Q: Which surface of the target does this nanobody cover? The target is an Asp23/Gls24 family envelope stress response protein from Amycolatopsis, or possibly one domain of it.

Target sequence: MTTVAPRAVRRIAARAAREVGGVDGAVTAEATVDGEVTTLDIRLPVTYPAPIAATAERVRVHLRERAADLTGLRVERVDITIAGGAR

Starting nanobody: QVQLQESGGGLVQAGSSLRLACAATGSISNILLMGWYRQAPGKQRGMVAIIDSGGNPNYADSVKGRFTISRDNAKNTVYLQMNSLKPEDTATYYCHAFAQPRGGSPGGFDDYWGQGTQVTVSS

The predicted pose of the binder on its target:
Amino acid sequence: MTTVAPRAVRRIAARAAREVGGVDGAVTAEATVDGEVTTLDIRLPVTYPAPIAATAERVRVHLRERAADLTGLRVERVDITIAGGAR
Amino acid sequence: QVQLQESGGGLVQAGSSLRLACAATGSISNILLMGWYRQAPGKQRGMVAIIDSGGNPNYADSVKGRFTISRDNAKNTVYLQMNSLKPEDTATYYCHAFAQPRGGSPGGFDDYWGQGTQVTVSS
């Protein structure tokens, strides 16, 4: 049984993350899809002066909404790693 | 530039069938996902059916078993066969594509939406 492939999901997630203010640069996303559930792993470039924690939280909320809307999958978890050096 | 052209909507009686089509045209490098969304007055837009480039579909629970999405990659066209239509299916149906335009940045996928086609199901 197959549904939307992880490749499509990760591309949607990467594009959606860039829609959030404070995200500057290339976003890397990976996705796992199991049944109708997806988990996202995001490497997020946040630039000063954007507040890192608040920006990451806005990304998490936005990704949950946009990925579900565009793929029909339920987003179970969004794991965010801040990119741009040792963060 | 990518454009989506919808067709096939109309007014039908409950229990009837309709087939929607959506053709993507323009300079397109890759279409990862195509699908159909619907919005009834006073409601949020919701996913009805989507299909990825490998032919893997996903459906809203409310249409499973009644609607079938299919894709013709040679024509960049997606179809929605809607059987056993109910008044609750009444909505504006929008085609969506998540696609990379030719000459765009690598990994530069965007959303493209059609203008919508009305489906009205009378009891």
């Amino acid at each position: 049984m197959t549904t939307v492939a992880p490749r499509a999901v990760r591309r949607i997630a990467a594009r959606a993350a860039r829609e959030v203010g404070g995200v500057d640069g290339a976003v890397t996303a990976e996705a796992t899809v199991d049944g109708e559930v997806t988990t996202l792993d995001i490497r997020l470039p946040v630039t000063y002066p954007a507040p890192i924690a608040a920006t990451a939280e806005r990304v998490r909320v936005h990704l949950r909404e946009r990925a579900a809307d565009l793929t029909g999958l339920r987003v179970e978890r969004v794991d965010i790693t801040i990119a741009g050096g040792a963060r | 530039q990518v454009q989506l052209q919808e067709s096939g909507g109309g007014l039908v009686q409950a229990g009837s069938s309709l087939r929607l089509a959506c053709a993507a045209t323009g300079s397109i490098s890759n279409i990862l996902l195509m699908g159909w969304y619907r919005q009834a007055p006073g409601k949020q837009r919701g996913m009805v059916a989507i299909i990825d480039s490998g032919g893997n579909p996903n459906y809203a629970d409310s249409v499973k078993g009644r609607f079938t999405i299919s894709r013709d990659n040679a024509k960049n066209t997606v179809y929605l066969q809607m059987n056993s239509l109910k008044p609750e299916d009444t909505a504006t149906y929008y085609c969506h594509a998540f696609a990379q335009p030719r000459g765009g940045s690598p990994g530069g996928f965007d959303d493209y939406w059609g203008q919508g086609t009305q489906v009205t199901v009378s009891s």

A: It covers an arginine-rich helical face from Ala8 to Glu19, the N-terminal stretch around Val4, and a helix end and loop from Asp69 to Leu73. Numbering is sequential along each chain, not by an antibody scheme. Every structure and effect on binding here comes from computation, not experiment.

Q: What happens to binding when the binder carries leucine 32 to serine?

A: Binding probably deteriorates. Leu32, in CDR1, rests against target Ala8 and Arg11, and the smaller serine may lose that nonpolar contact. The variant has no reliable pose, so the starting design stays.

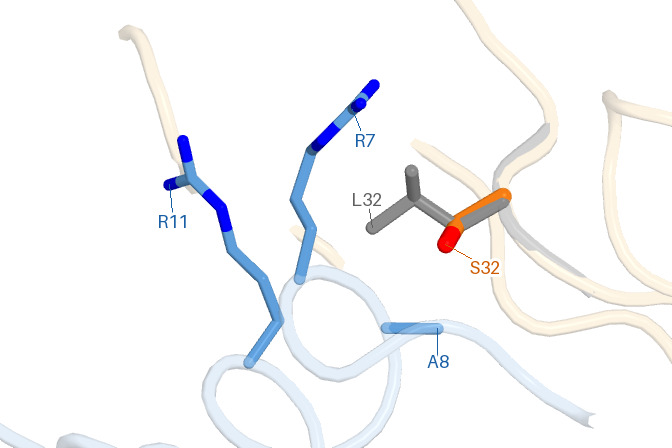
Leucine 32 to serine near target Ala8 and Arg11, with the old side chain gray, the new one orange and target residues blue. Here and below, any dashes link polar atoms that lie close in one sampled model; the discussion ignores those that don't recur across predictions.

Q: How do leucine 32 to arginine, aspartate 52 to leucine, histidine 96 to arginine and phenylalanine 98 to methionine look together?

A: Very poor; predicted binding drops sharply, with no dependable pose. Leu32 and CDR3's Phe98 originally meet the arginine-rich helix, His96 touches target Leu70, and CDR2's Asp52 hydrogen-bonds to the backbone of target Ala5. Added positive charge or loss of that bond could be responsible.

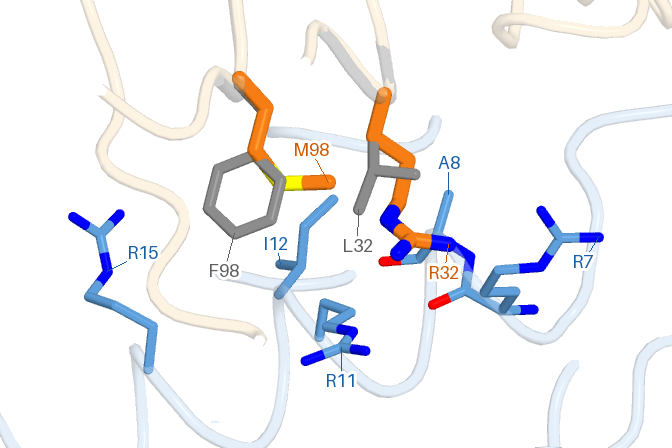
Leucine 32 to arginine and phenylalanine 98 to methionine near target Arg11, Ile12 and Arg15.

Q: Should I expect a boost from aspartate 52 to valine, asparagine 58 to glutamine, phenylalanine 98 to leucine and aspartate 111 to isoleucine?

A: No, expect a steep decline. The new contacts are uncertain, but valine cannot make Asp52's hydrogen bond, nor isoleucine Asp111's salt bridge to target Arg66. No single replacement can be blamed.

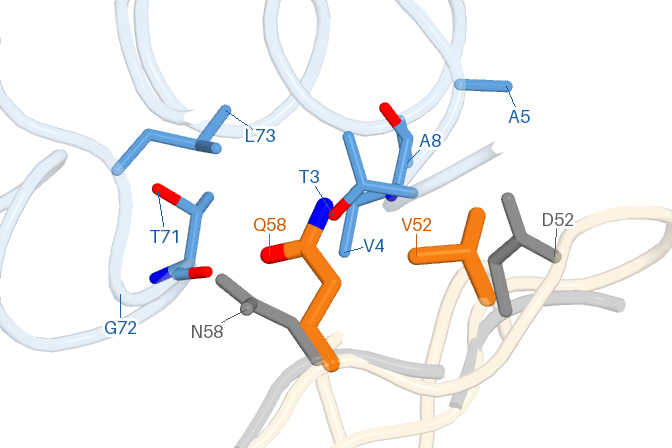
Asparagine 58 to glutamine and aspartate 52 to valine near target Ala5 and Thr71.

Q: Can you tell me how binding shifts, if at all, with leucine 33 to phenylalanine, asparagine 58 to glutamate, phenylalanine 98 to leucine and aspartate 111 to asparagine?

A: It is predicted to shift far downward. Leu33 lies against target Val4, and Asn58 hydrogen-bonds to the backbone of target Thr71. Larger side chains may fit neither spot, though no trustworthy pose shows this.

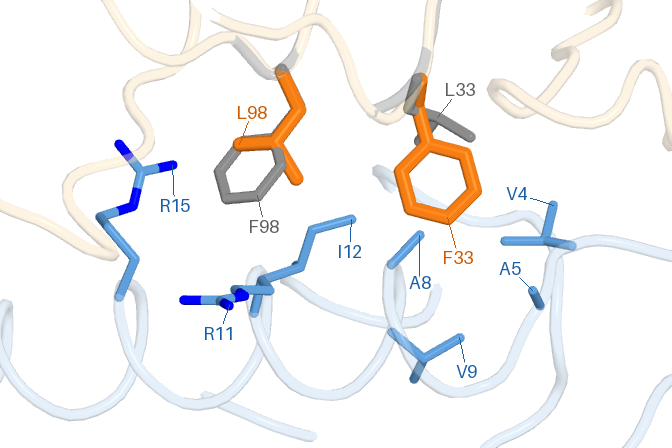
Leucine 33 to phenylalanine and phenylalanine 98 to leucine near target Val4, Arg11 and Ile12.

Q: What happens with glycine 108 to leucine?

A: Binding probably stays level. This CDR3 glycine has no consistent contact, and leucine only grazes target Arg15, apparently too little to matter. It is not kept.

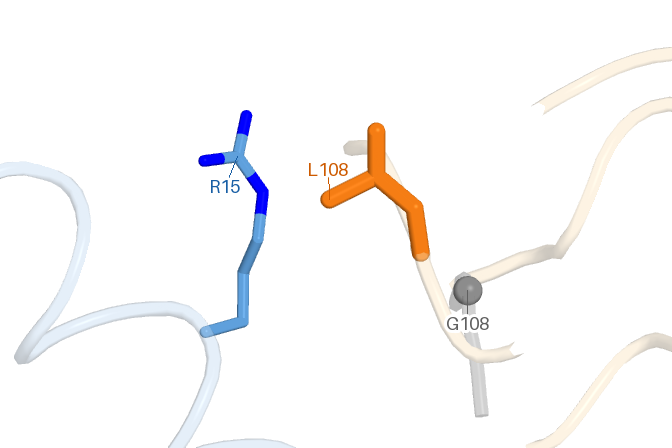
Glycine 108 to leucine near target Arg15.

Q: How does asparagine 58 to aspartate look?

A: Very poor; modelled binding deteriorates greatly, leaving no clear pose. Aspartate is similar in size but lacks the amide hydrogens that asparagine may donate to the backbone of target Thr71, and it adds a charge.

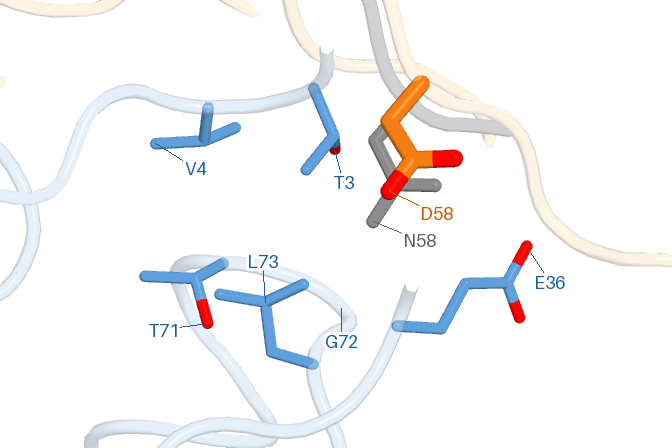
Asparagine 58 to aspartate near target Thr71, Gly72 and Leu73.

Q: Should I expect asparagine 58 to tyrosine to boost binding?

A: No, expect a large decline. The pose is again uncertain. Tyrosine can donate a hydrogen bond but probably reaches too far for target Thr71, suggesting that both length and chemistry matter here.

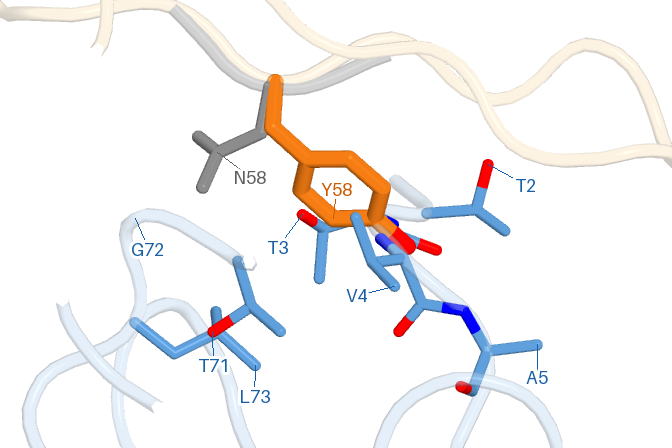
Asparagine 58 to tyrosine near target Thr3, Val4 and Thr71.

Q: How does binding shift with leucine 33 to tryptophan, aspartate 52 to leucine, histidine 96 to leucine and phenylalanine 109 to tryptophan?

A: Sharply downward, in the prediction. Tryptophans may crowd the places where Leu33 meets target Val4 and Phe109 meets target Arg11, while Asp52's bonding group disappears. No convincing arrangement emerges to separate these causes.

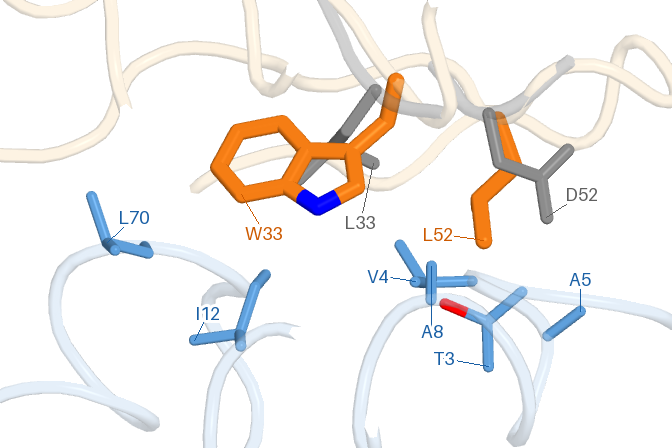
Leucine 33 to tryptophan and aspartate 52 to leucine near target Val4, Ala5 and Ile12.

Q: What happens when the binder carries proline 57 to threonine?

A: Binding probably improves, making this the best design so far. In CDR2, proline brushes target Thr2 and Thr3; threonine also brushes target Met1 and Val4. Meanwhile, Leu33 loses its contact with target Val4, and framework Tyr37 its hydrogen bond to the backbone of target Asp69. These contacts don't explain the gain; removing proline may relax the loop.

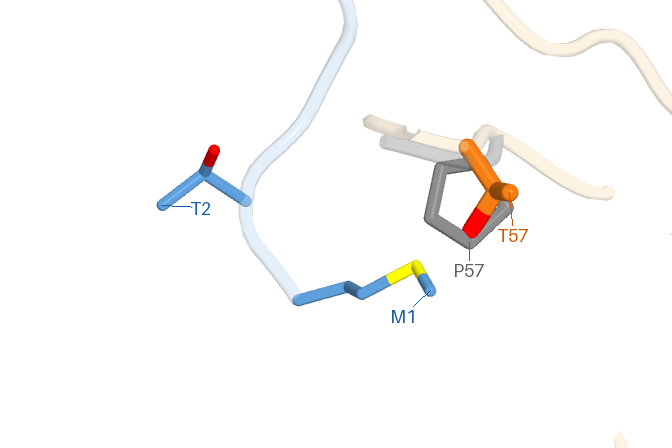
Proline 57 to threonine near target Met1 and Thr2.

Q: On that design, how do isoleucine 50 to phenylalanine and aspartate 52 to tryptophan look?

A: Very poor; computed binding falls steeply, without a credible pose. Both original residues touch target Val4, and Ile50 also meets target Thr71. Two aromatic rings may overfill that space while sacrificing the bond to target Ala5.

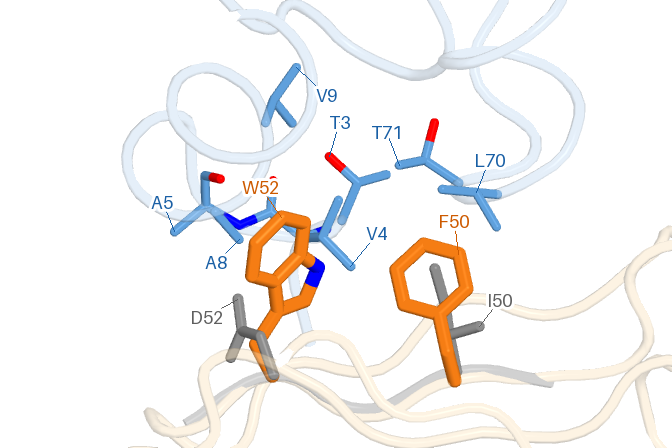
Isoleucine 50 to phenylalanine and aspartate 52 to tryptophan near target Val4, Ala5 and Thr71.

Q: Should I expect a boost from leucine 32 to serine with phenylalanine 98 to leucine?

A: Yes, a boost is predicted, and both carry forward. Ser32 hydrogen-bonds to target Arg11, which leucine merely leaned on. Leu98 keeps phenylalanine's contacts with target Arg11 and Ile12 but not Arg15, and Leu33 now reaches target Ile12. Smaller side chains may let the helix settle closer. Since serine alone fares worse on the starting design, its effect seems to depend on Leu98, Thr57 or both.

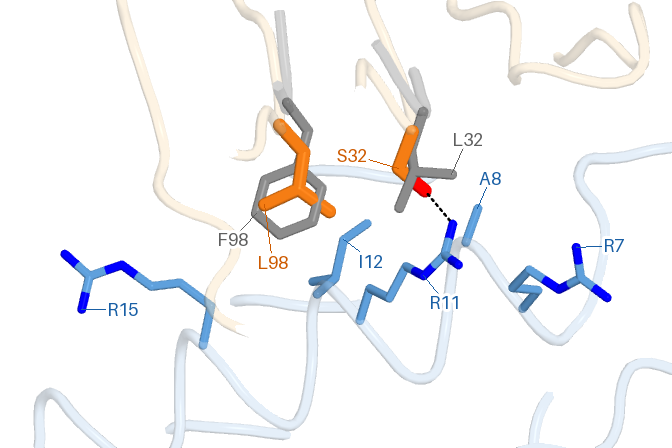
Leucine 32 to serine and phenylalanine 98 to leucine near target Arg11, Ile12 and Arg15.

Q: How does binding shift with leucine 33 to methionine, aspartate 52 to glycine, asparagine 58 to aspartate and phenylalanine 109 to leucine?

A: The predicted shift is far downward. This round endangers the backbone bonds to target Ala5 and Thr71 and alters the side chains against target Ile12 and Arg11. The new contacts are unclear, but Asp58 is a suspect, given its earlier effect alone.

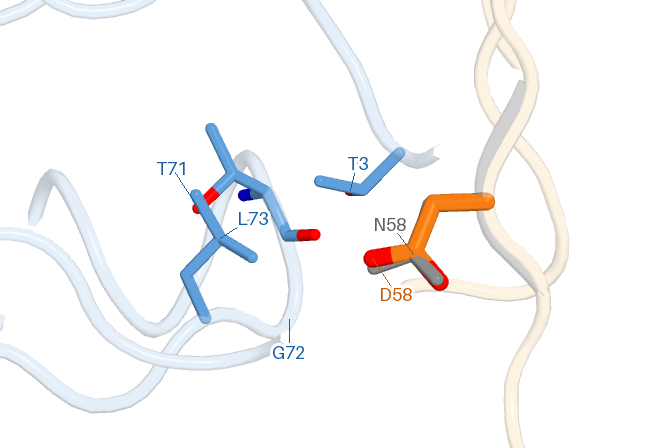
Asparagine 58 to aspartate near target Thr3, Thr71 and Gly72.

Q: What happens with aspartate 110 to glutamate?

A: Binding probably stays level, so Asp110 remains. Either acid forms salt bridges from CDR3 to target Arg15 and Arg18. The longer glutamate also lies against that Arg15, to no evident benefit.

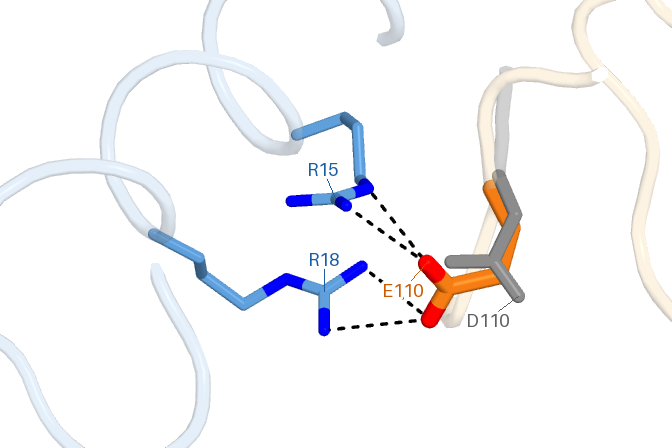
Aspartate 110 to glutamate near target Arg15 and Arg18.

Q: How does histidine 96 to isoleucine look alongside aspartate 110 to glutamate?

A: Very poor; predicted binding deteriorates greatly, and the binder docks differently. Position 96 leaves target Leu70 for target Ile52, while position 110 loses its salt bridges and just skims target Ala53. Glutamate alone is neutral, which implicates isoleucine or the combination.

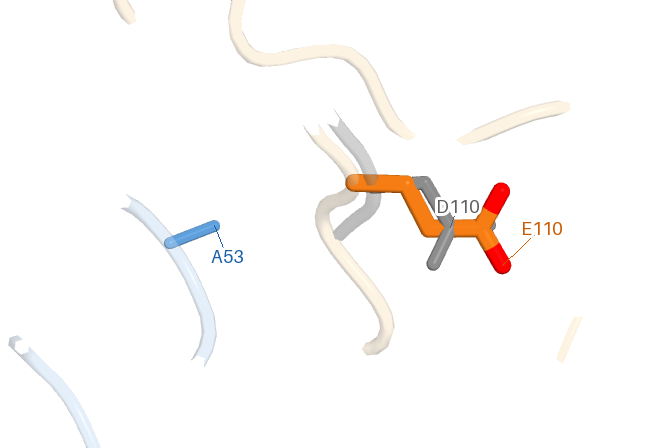
Aspartate 110 to glutamate near target Ala53.

Q: Should I expect a boost from tyrosine 59 to serine, glycine 108 to leucine, phenylalanine 109 to tyrosine and aspartate 110 to glutamate?

A: Yes, a boost is expected, and this becomes the best design so far. Leu108 adds contact with target Arg18. Tyr109 preserves the packing against target Arg11 and the hydrogen bond from its own backbone to target Arg18, and Glu110 retains both salt bridges. Position 59 has no stable contact either way. Framework Met47 gains contact with target Gly72, while His96 leaves target Leu70. Fuller coverage of the arginines may help, but Leu108 and Glu110 are each neutral alone in earlier rounds, so credit belongs to the set.

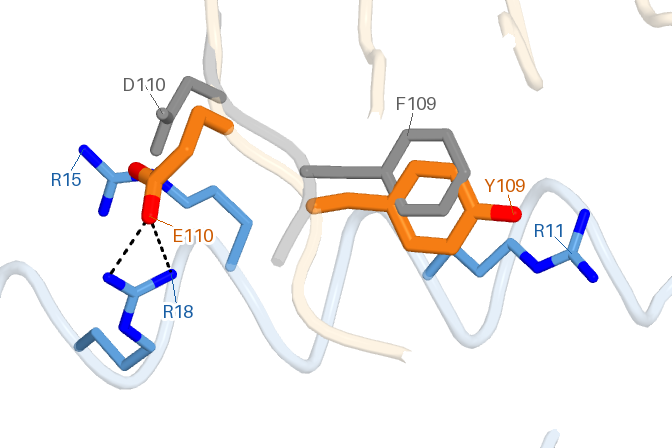
Phenylalanine 109 to tyrosine and aspartate 110 to glutamate near target Arg11, Arg15 and Arg18.

Q: How does binding shift, if at all, with aspartate 52 to valine and threonine 57 to glutamine?

A: It is modelled to shift far downward, with no settled pose. Thr57 only skims the target's N-terminal stretch, so losing Asp52's bond to target Ala5 seems the likelier cause, though position 57 can matter too.

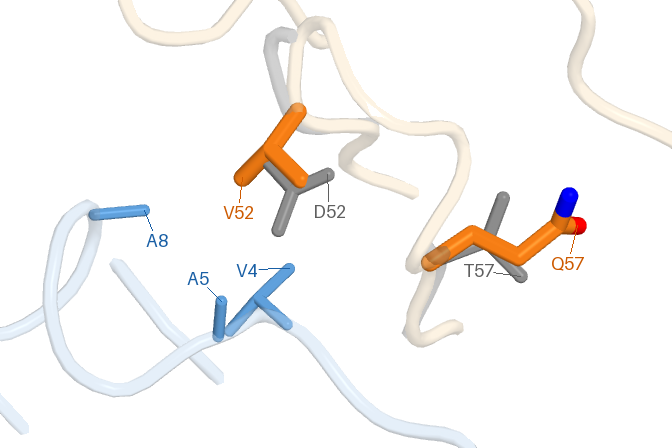
Aspartate 52 to valine and threonine 57 to glutamine near target Val4, Ala5 and Ala8.

Q: What happens with isoleucine 50 to alanine and tyrosine 109 to isoleucine?

A: Binding probably deteriorates greatly. Alanine may leave a gap beside target Val4 and Thr71, and isoleucine removes the flat ring against target Arg11. Without a reliable pose, both explanations are tentative.

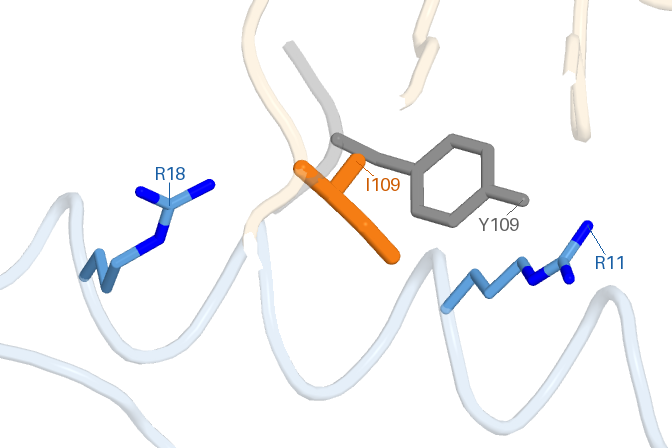
Tyrosine 109 to isoleucine near target Arg11 and Arg18.

Q: Which design is best overall?

A: The one carrying Ser32, Thr57, Ser59, Leu98, Leu108, Tyr109 and Glu110. Its predicted binding is far better than the starting design's, and its interface is modelled with confidence.

Final sequence: QVQLQESGGGLVQAGSSLRLACAATGSISNISLMGWYRQAPGKQRGMVAIIDSGGNTNSADSVKGRFTISRDNAKNTVYLQMNSLKPEDTATYYCHALAQPRGGSPGLYEDYWGQGTQVTVSS

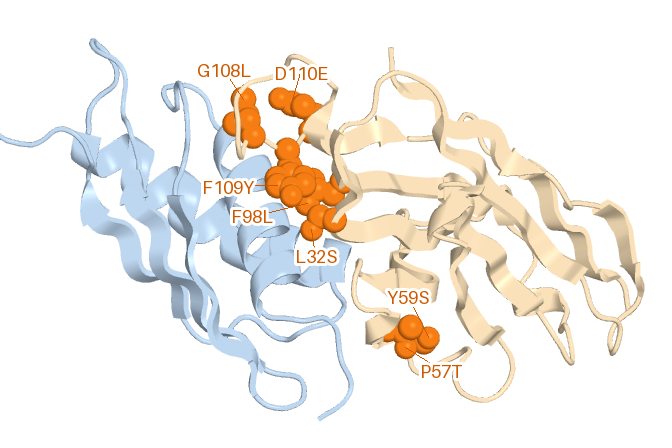
The final complex, with the target pale blue, the binder pale orange and side chains that differ from the start as orange spheres.

Q: What does this target want from a binder?

A: The predictions favor short polar side chains that bond to its backbone: binder Asp52 to target Ala5, and binder Asn58 to target Thr71. Nearby, they favor a medium-sized hydrophobic residue, Ile50, against target Val4 and Thr71, while framework Tyr37 and Trp113 cover target Leu70.

Along the helix, they favor Leu33 and Leu98 against target Ile12, plus partners for both the charged tips and nonpolar stems of the arginines. Ser32 and an aromatic residue at 109 meet target Arg11, Leu108 meets target Arg18, and an acid at 110 bridges target Arg15 and Arg18.

They disfavor replacing Asn58, the clearest lesson from single changes. Replacing Asp52 or His96, resizing Ile50 and putting aromatic bulk at 33 also look risky, though that evidence comes only from combined replacements.